Engineer: The binder covers a patch of helix, strand and loop on a YCII-related domain-containing protein, a surface that mixes hydrophobic and charged side chains.

The target sequence is: MIKLILFCEYFIPEMHREAYHEWVQSHPELWLGIKLLENTEQPGIYVELQSTATIEEAAKLEKERREGRSWNEMIQWVKGNDEGLRIWIFRPVAIND

The starting minibinder, 89 residues long, is: SEEARRAVEEGIRKAEEILKSRGQPEKARKVVAAARAEWEKVSKEPGEEAMEQFRQVGSKALRRSRELGVPKSVIAEVRQAFAEILDAQ

Folding the sequences together gives this model.
Amino acid sequence: MIKLILFCEYFIPEMHREAYHEWVQSHPELWLGIKLLENTEQPGIYVELQSTATIEEAAKLEKERREGRSWNEMIQWVKGNDEGLRIWIFRPVAIND
Amino acid sequence: SEEARRAVEEGIRKAEEILKSRGQPEKARKVVAAARAEWEKVSKEPGEEAMEQFRQVGSKALRRSRELGVPKSVIAEVRQAFAEILDAQ
């Protein structure tokens, strides 16, 4: 089954990073199935990668990510708040030999 | 689906094993009960993929563990076990 990828990128200013990391560690249930990555050259830029099966499910996940109460605390630390979340849905590209 | 059921059963067994081995046997029972109740609920929803069904059950188990005061390091072990099951999907 081909899985779609929900990509979410944002920046956490330095003054908020300690609180953000503590919050991340205190909410393990939110991160199940999500790979959280930090840019190696630009500290504070994070990417979340999550697999989903269909465009319909991806849209539901995006709505939850943007509007869900579970994310309210961390959104206040994001530069640009709600508008600072850059979310895209990717389809794997087959590379034939 | 049968794939989701098998994943949920494996996840429940691993969570129970980890919690018991880390001195949390009473909490293990409560977490397992919450996970099974969540499985009963999500297994009735039409059209939902096995991976999403497992994720919902696993998230409930992790949330219940946090609510019960399970040490963060133990919760992290359980989450890692669930993540490995998800990756196998």

How do they meet?

Analyst: Every structure and change in binding discussed here is a computational prediction rather than a measurement. Binder helices 3 and 4 lie across the target's P28, E29 and L32, while binder M51 and E49 reach target T52 and A53. Each variant is compared with the baseline, the best design so far, which is initially the start.

Engineer: What does Q89E do?

Analyst: It comes out about level with the baseline. Q89, the binder's last residue, has no stable contact with the target, so there may be little to lose. The variant has no reliable pose to confirm that.

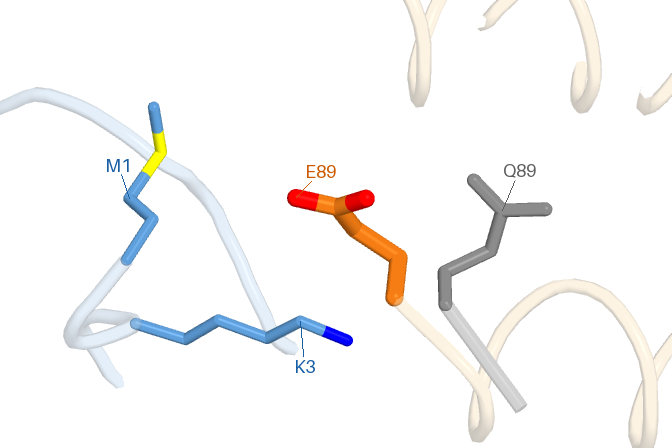
Q89E beside target M1 and K3, with the old side chain in gray, the new one in orange and target residues in blue. Each close-up shows one of several predicted models, with close polar atoms joined by dashes; some don't hold up in repeat predictions, and the text doesn't count them.

Engineer: And R63H, in helix 3?

Analyst: It underperforms in silico. The arginine rests against target E29. A shorter, stiffer histidine may not reproduce that packing, though its placement is uncertain.

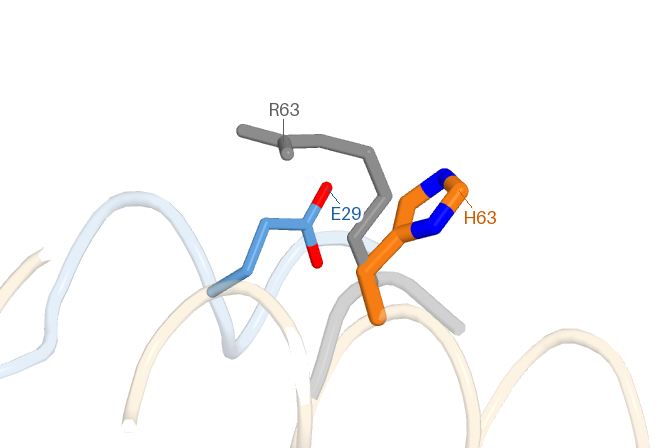
R63H with target E29.

Engineer: How about L86V, in helix 4?

Analyst: The calculation disfavors it. L86 lies against target L32, and valine may be too short to keep that hydrophobic contact. This is inferred from the old contact alone, since the new pose is unresolved.

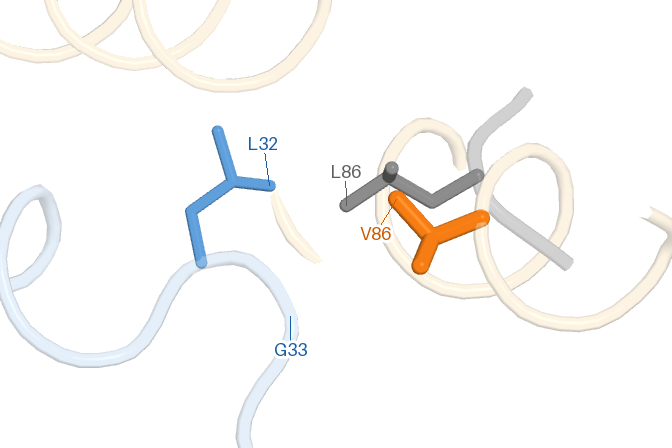
L86V near target L32 and G33.

Engineer: What happens with S59L, in helix 3?

Analyst: This variant underperforms in silico. The serine hydrogen-bonds to the backbone of target E29. Leucine is larger and its side chain cannot form hydrogen bonds; either could matter, and no dependable pose shows which.

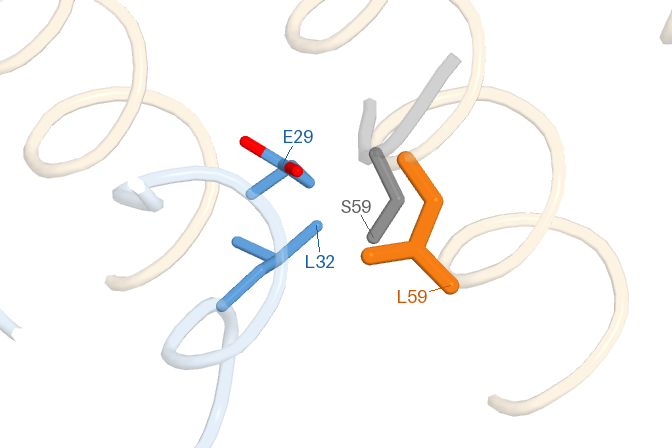
S59L alongside target E29 and L32.

Engineer: And E49L, in the loop before helix 3?

Analyst: It is disfavored by the calculation. E49 sits against target A53, while the leucine cannot be placed with confidence. The loop may prefer a polar residue, but the contacts don't explain the loss.

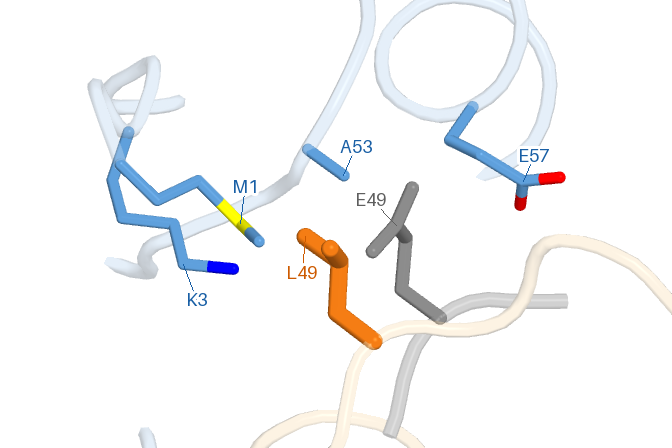
E49L with target M1, K3, A53 and E57.

Engineer: How does S59N fare?

Analyst: It underperforms in silico, with an uncertain pose. Asparagine can hydrogen-bond, so polarity alone seems insufficient to replace serine's link to the target E29 backbone.

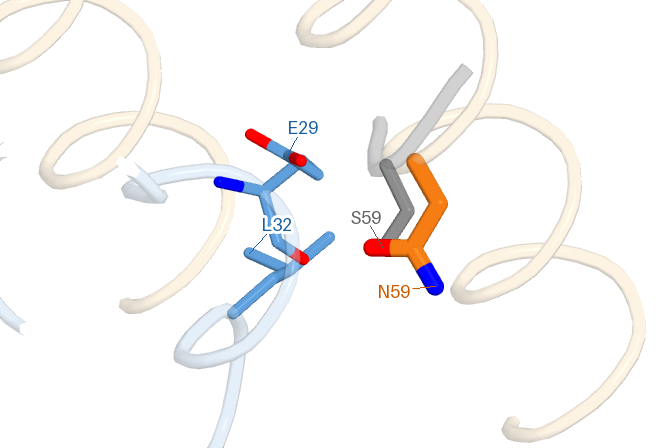
S59N near target E29 and L32.

Engineer: What about L62R, in helix 3?

Analyst: The calculation disfavors this replacement. L62 nestles against target E29 and L32. Arginine might in principle pair with the glutamate, but no trustworthy pose supports that, and its charge probably suits the target leucine poorly.

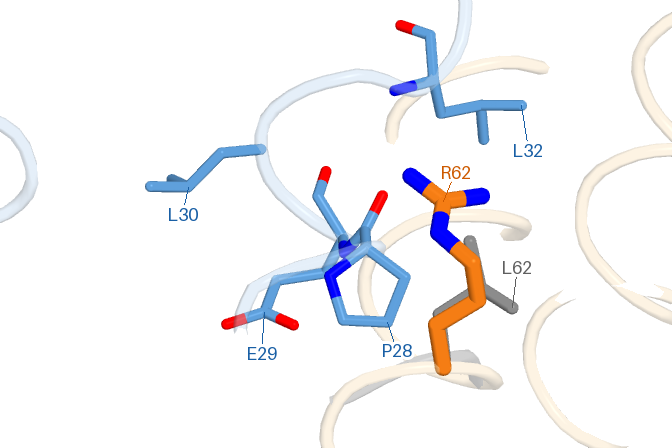
L62R, overlaid on the earlier design's pose, with target P28, E29, L30 and L32.

Engineer: And R79F, in helix 4?

Analyst: It outperforms the start in silico and becomes the baseline. Arginine touches only target P28, whereas phenylalanine meets P28, W31 and L32. An aromatic ring plausibly covers this hydrophobic cluster better than a flexible, charged chain.

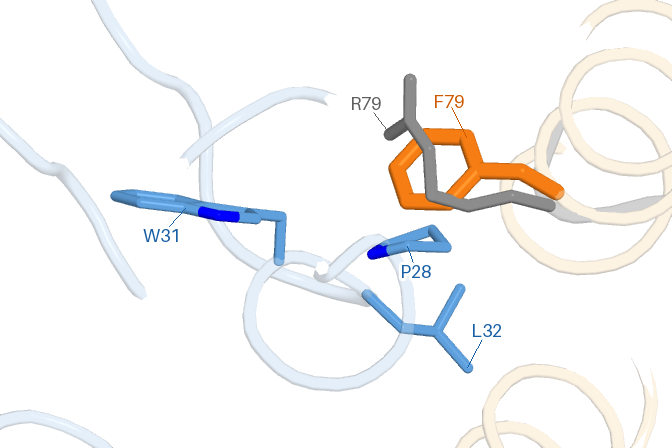
R79F with target P28, W31 and L32.

Engineer: What does Q89L do on that baseline?

Analyst: It is favored by the calculation and carried forward. Where glutamine has no lasting contact, L89 hydrogen-bonds through its backbone to target K3, and binder M51 gains packing against target S51 and T52. Since that bond doesn't use the leucine side chain, the benefit may be indirect, through how the binder's end settles.

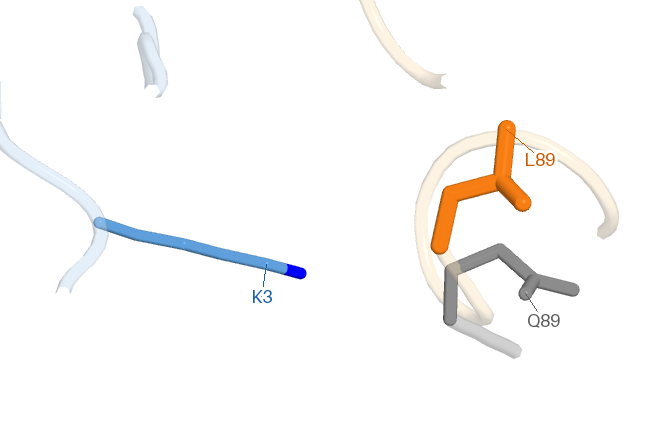
Q89L beside target K3.

Engineer: How does S59I compare?

Analyst: It underperforms in silico. Isoleucine presses against target E29 and L32 but gives up the hydrogen bond to the E29 backbone, and binder I75 loses touch with target P28. Binder R55 gains a hydrogen bond to the target L32 backbone and binder R63 a salt bridge with E29, apparently without making up the difference.

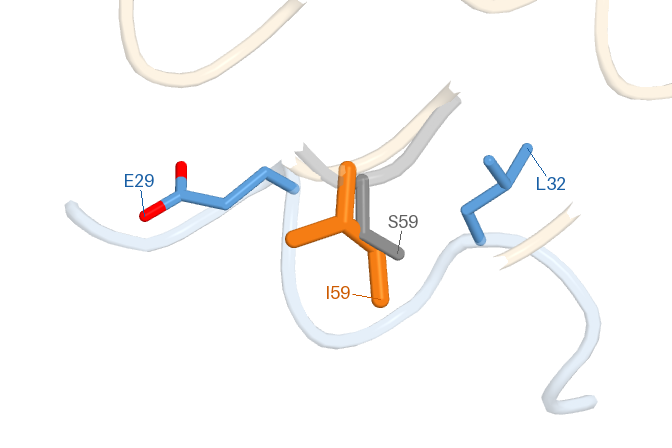
S59I with target E29 and L32.

Engineer: And R63E?

Analyst: The calculation finds little difference, so the baseline keeps R63. Glutamate still lies against target E29, despite bringing like charges together. That tolerance suggests this position depends more on packing than on positive charge.

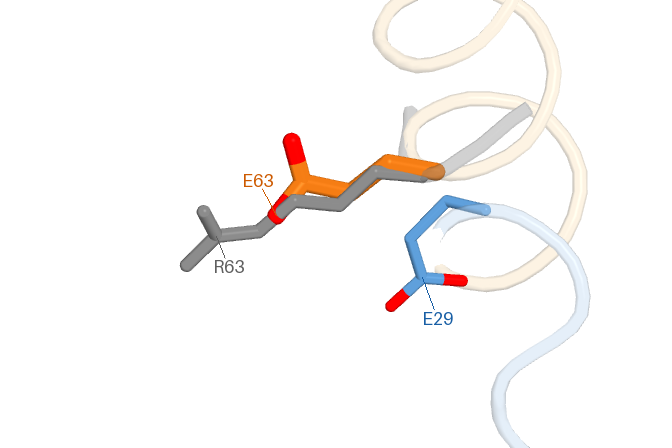
R63E next to target E29.

Engineer: What about R63L?

Analyst: This one outperforms the baseline in silico and replaces it. Leucine contacts target E29, as arginine does, so no new partner explains the gain. A nonpolar side chain may fit against the glutamate's carbon stem better than arginine, glutamate or histidine.

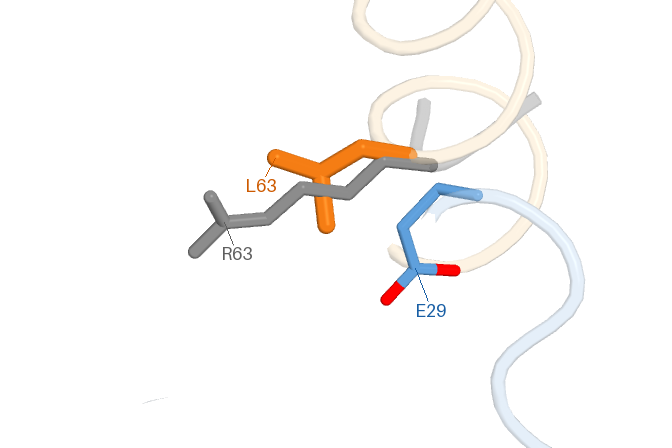
R63L next to target E29.

Engineer: With L63 in place, how does S59I fare?

Analyst: Again the calculation disfavors it. The hydrogen bond to the target E29 backbone gives way to packing against E29 and L32, while binder R55 again bonds to the target L32 backbone. Added contacts need not mean better predicted binding.

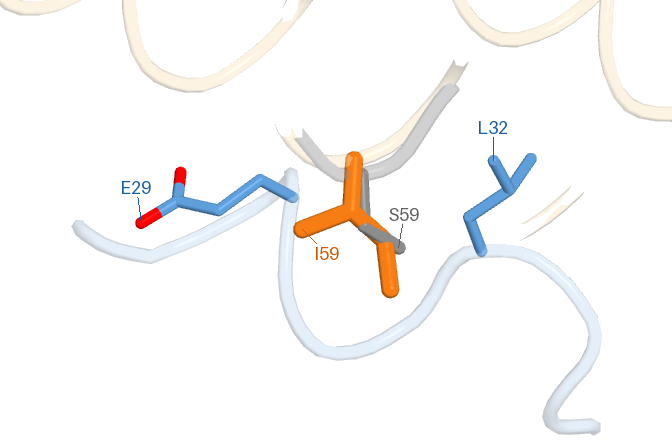
S59I alongside target E29 and L32.

Engineer: What does E49S do?

Analyst: It is favored by the calculation and joins the baseline. Going into this variant, E49 touches target A53 and hydrogen-bonds through its backbone to target E57. Serine drops the A53 contact, keeps the backbone bond and adds another hydrogen bond to E57. It also removes a negative charge near that glutamate. Leucine removes the charge too, yet underperforms on the starting design, so the hydroxyl probably matters.

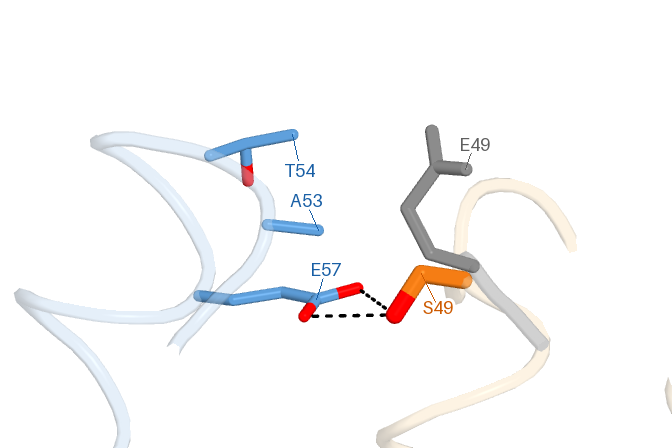
E49S with target A53, T54 and E57.

Engineer: And S59N on this baseline?

Analyst: It underperforms in silico here too. Asparagine only grazes target E29 and L32, and the bond to the E29 backbone is gone. Together with leucine and isoleucine, this points to a site suited to serine's small size and hydroxyl.

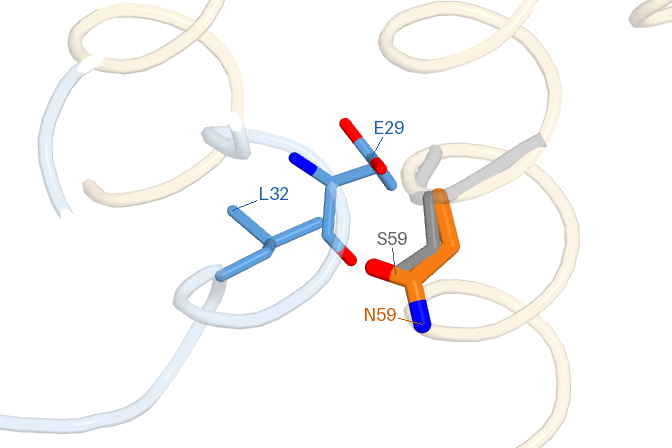
S59N beside target E29 and L32.

Engineer: How about L63M?

Analyst: It is roughly a tie in silico, and L63 stays. Methionine leans on target E29 as leucine does, consistent with either nonpolar chain serving the purpose.

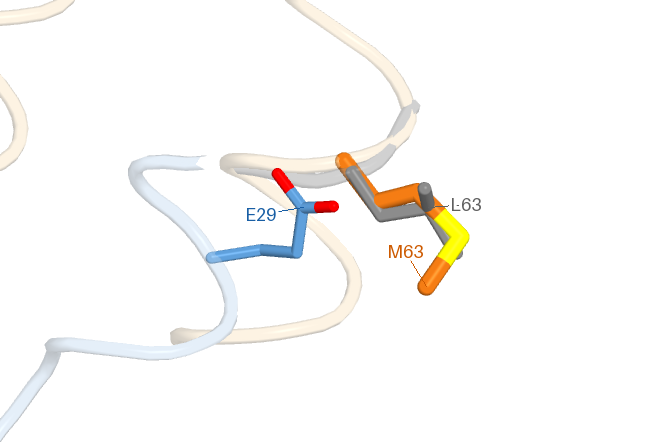
L63M with target E29.

Engineer: What happens with F82V, in helix 4?

Analyst: The calculation disfavors it by a wide margin. Valine still contacts target L32, as phenylalanine does, but binder M51 loses its packing against target A53. The large ring may both cover L32 more fully and help seat the binder, which would explain an effect elsewhere in the interface.

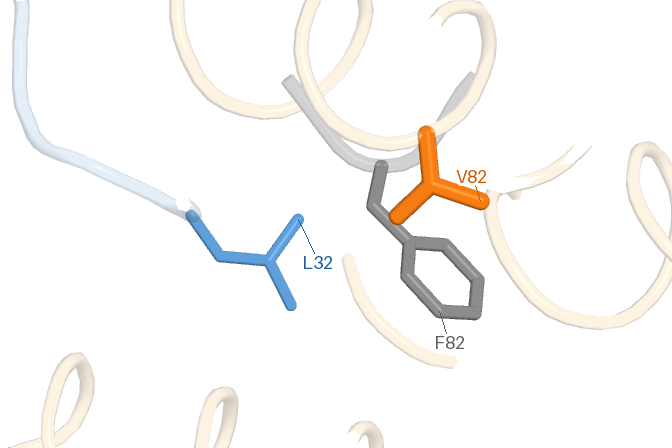
F82V beside target L32.

Engineer: And R66T, in helix 3?

Analyst: Predicted binding is about unchanged, so R66 remains. Arginine forms a salt bridge with target E29 and a hydrogen bond to the target S26 backbone. Threonine merely brushes S26, P28 and E29, while binder S59 gains packing against E29. The contacts don't clearly explain the tie, though exposed polar interactions often contribute little because water competes for them.

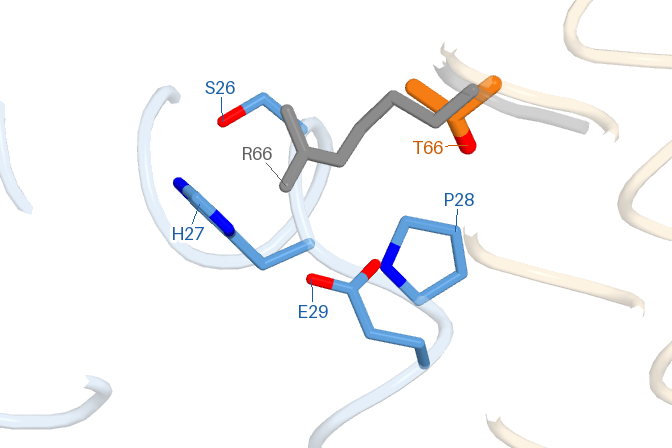
R66T with target S26, H27, P28 and E29.

Engineer: Which design is best overall?

Analyst: The one carrying E49S+R63L+R79F+Q89L. It far outperforms the start in silico, and its interface is predicted with confidence.

Its sequence is: SEEARRAVEEGIRKAEEILKSRGQPEKARKVVAAARAEWEKVSKEPGESAMEQFRQVGSKALLRSRELGVPKSVIAEVFQAFAEILDAL

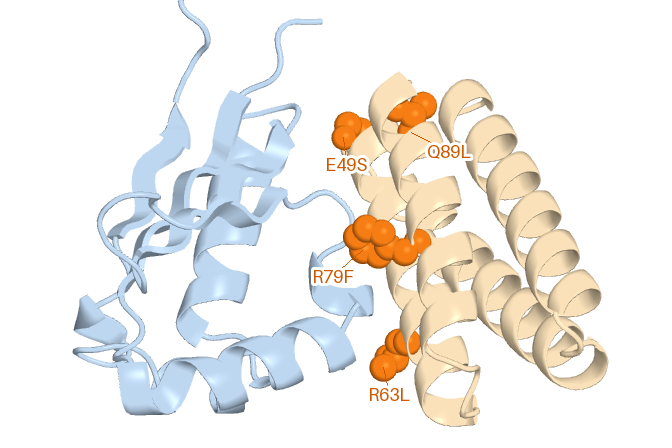
The whole final complex, with the target in pale blue, the binder in pale orange and the side chains that differ from the start as orange spheres.

Engineer: So what does this target want from a binder?

Analyst: The predictions favor generous hydrophobic cover over target P28, W31 and L32, supplied by the binder's aromatic F79 and F82 and aliphatic L62, I75 and L86. At target E29, they favor a small serine at binder position 59 to bond with the backbone, and leucine or methionine at 63 for packing. The salt bridge from binder R66 appears dispensable. Toward the edge, they favor serine at binder position 49 to hydrogen-bond with target E57, and leucine at 89, near target K3.

The binder replacements they argue against are larger side chains at 59, arginine at 62, histidine at 63, leucine at 49, and shrinking to valine at 86 or, above all, at 82.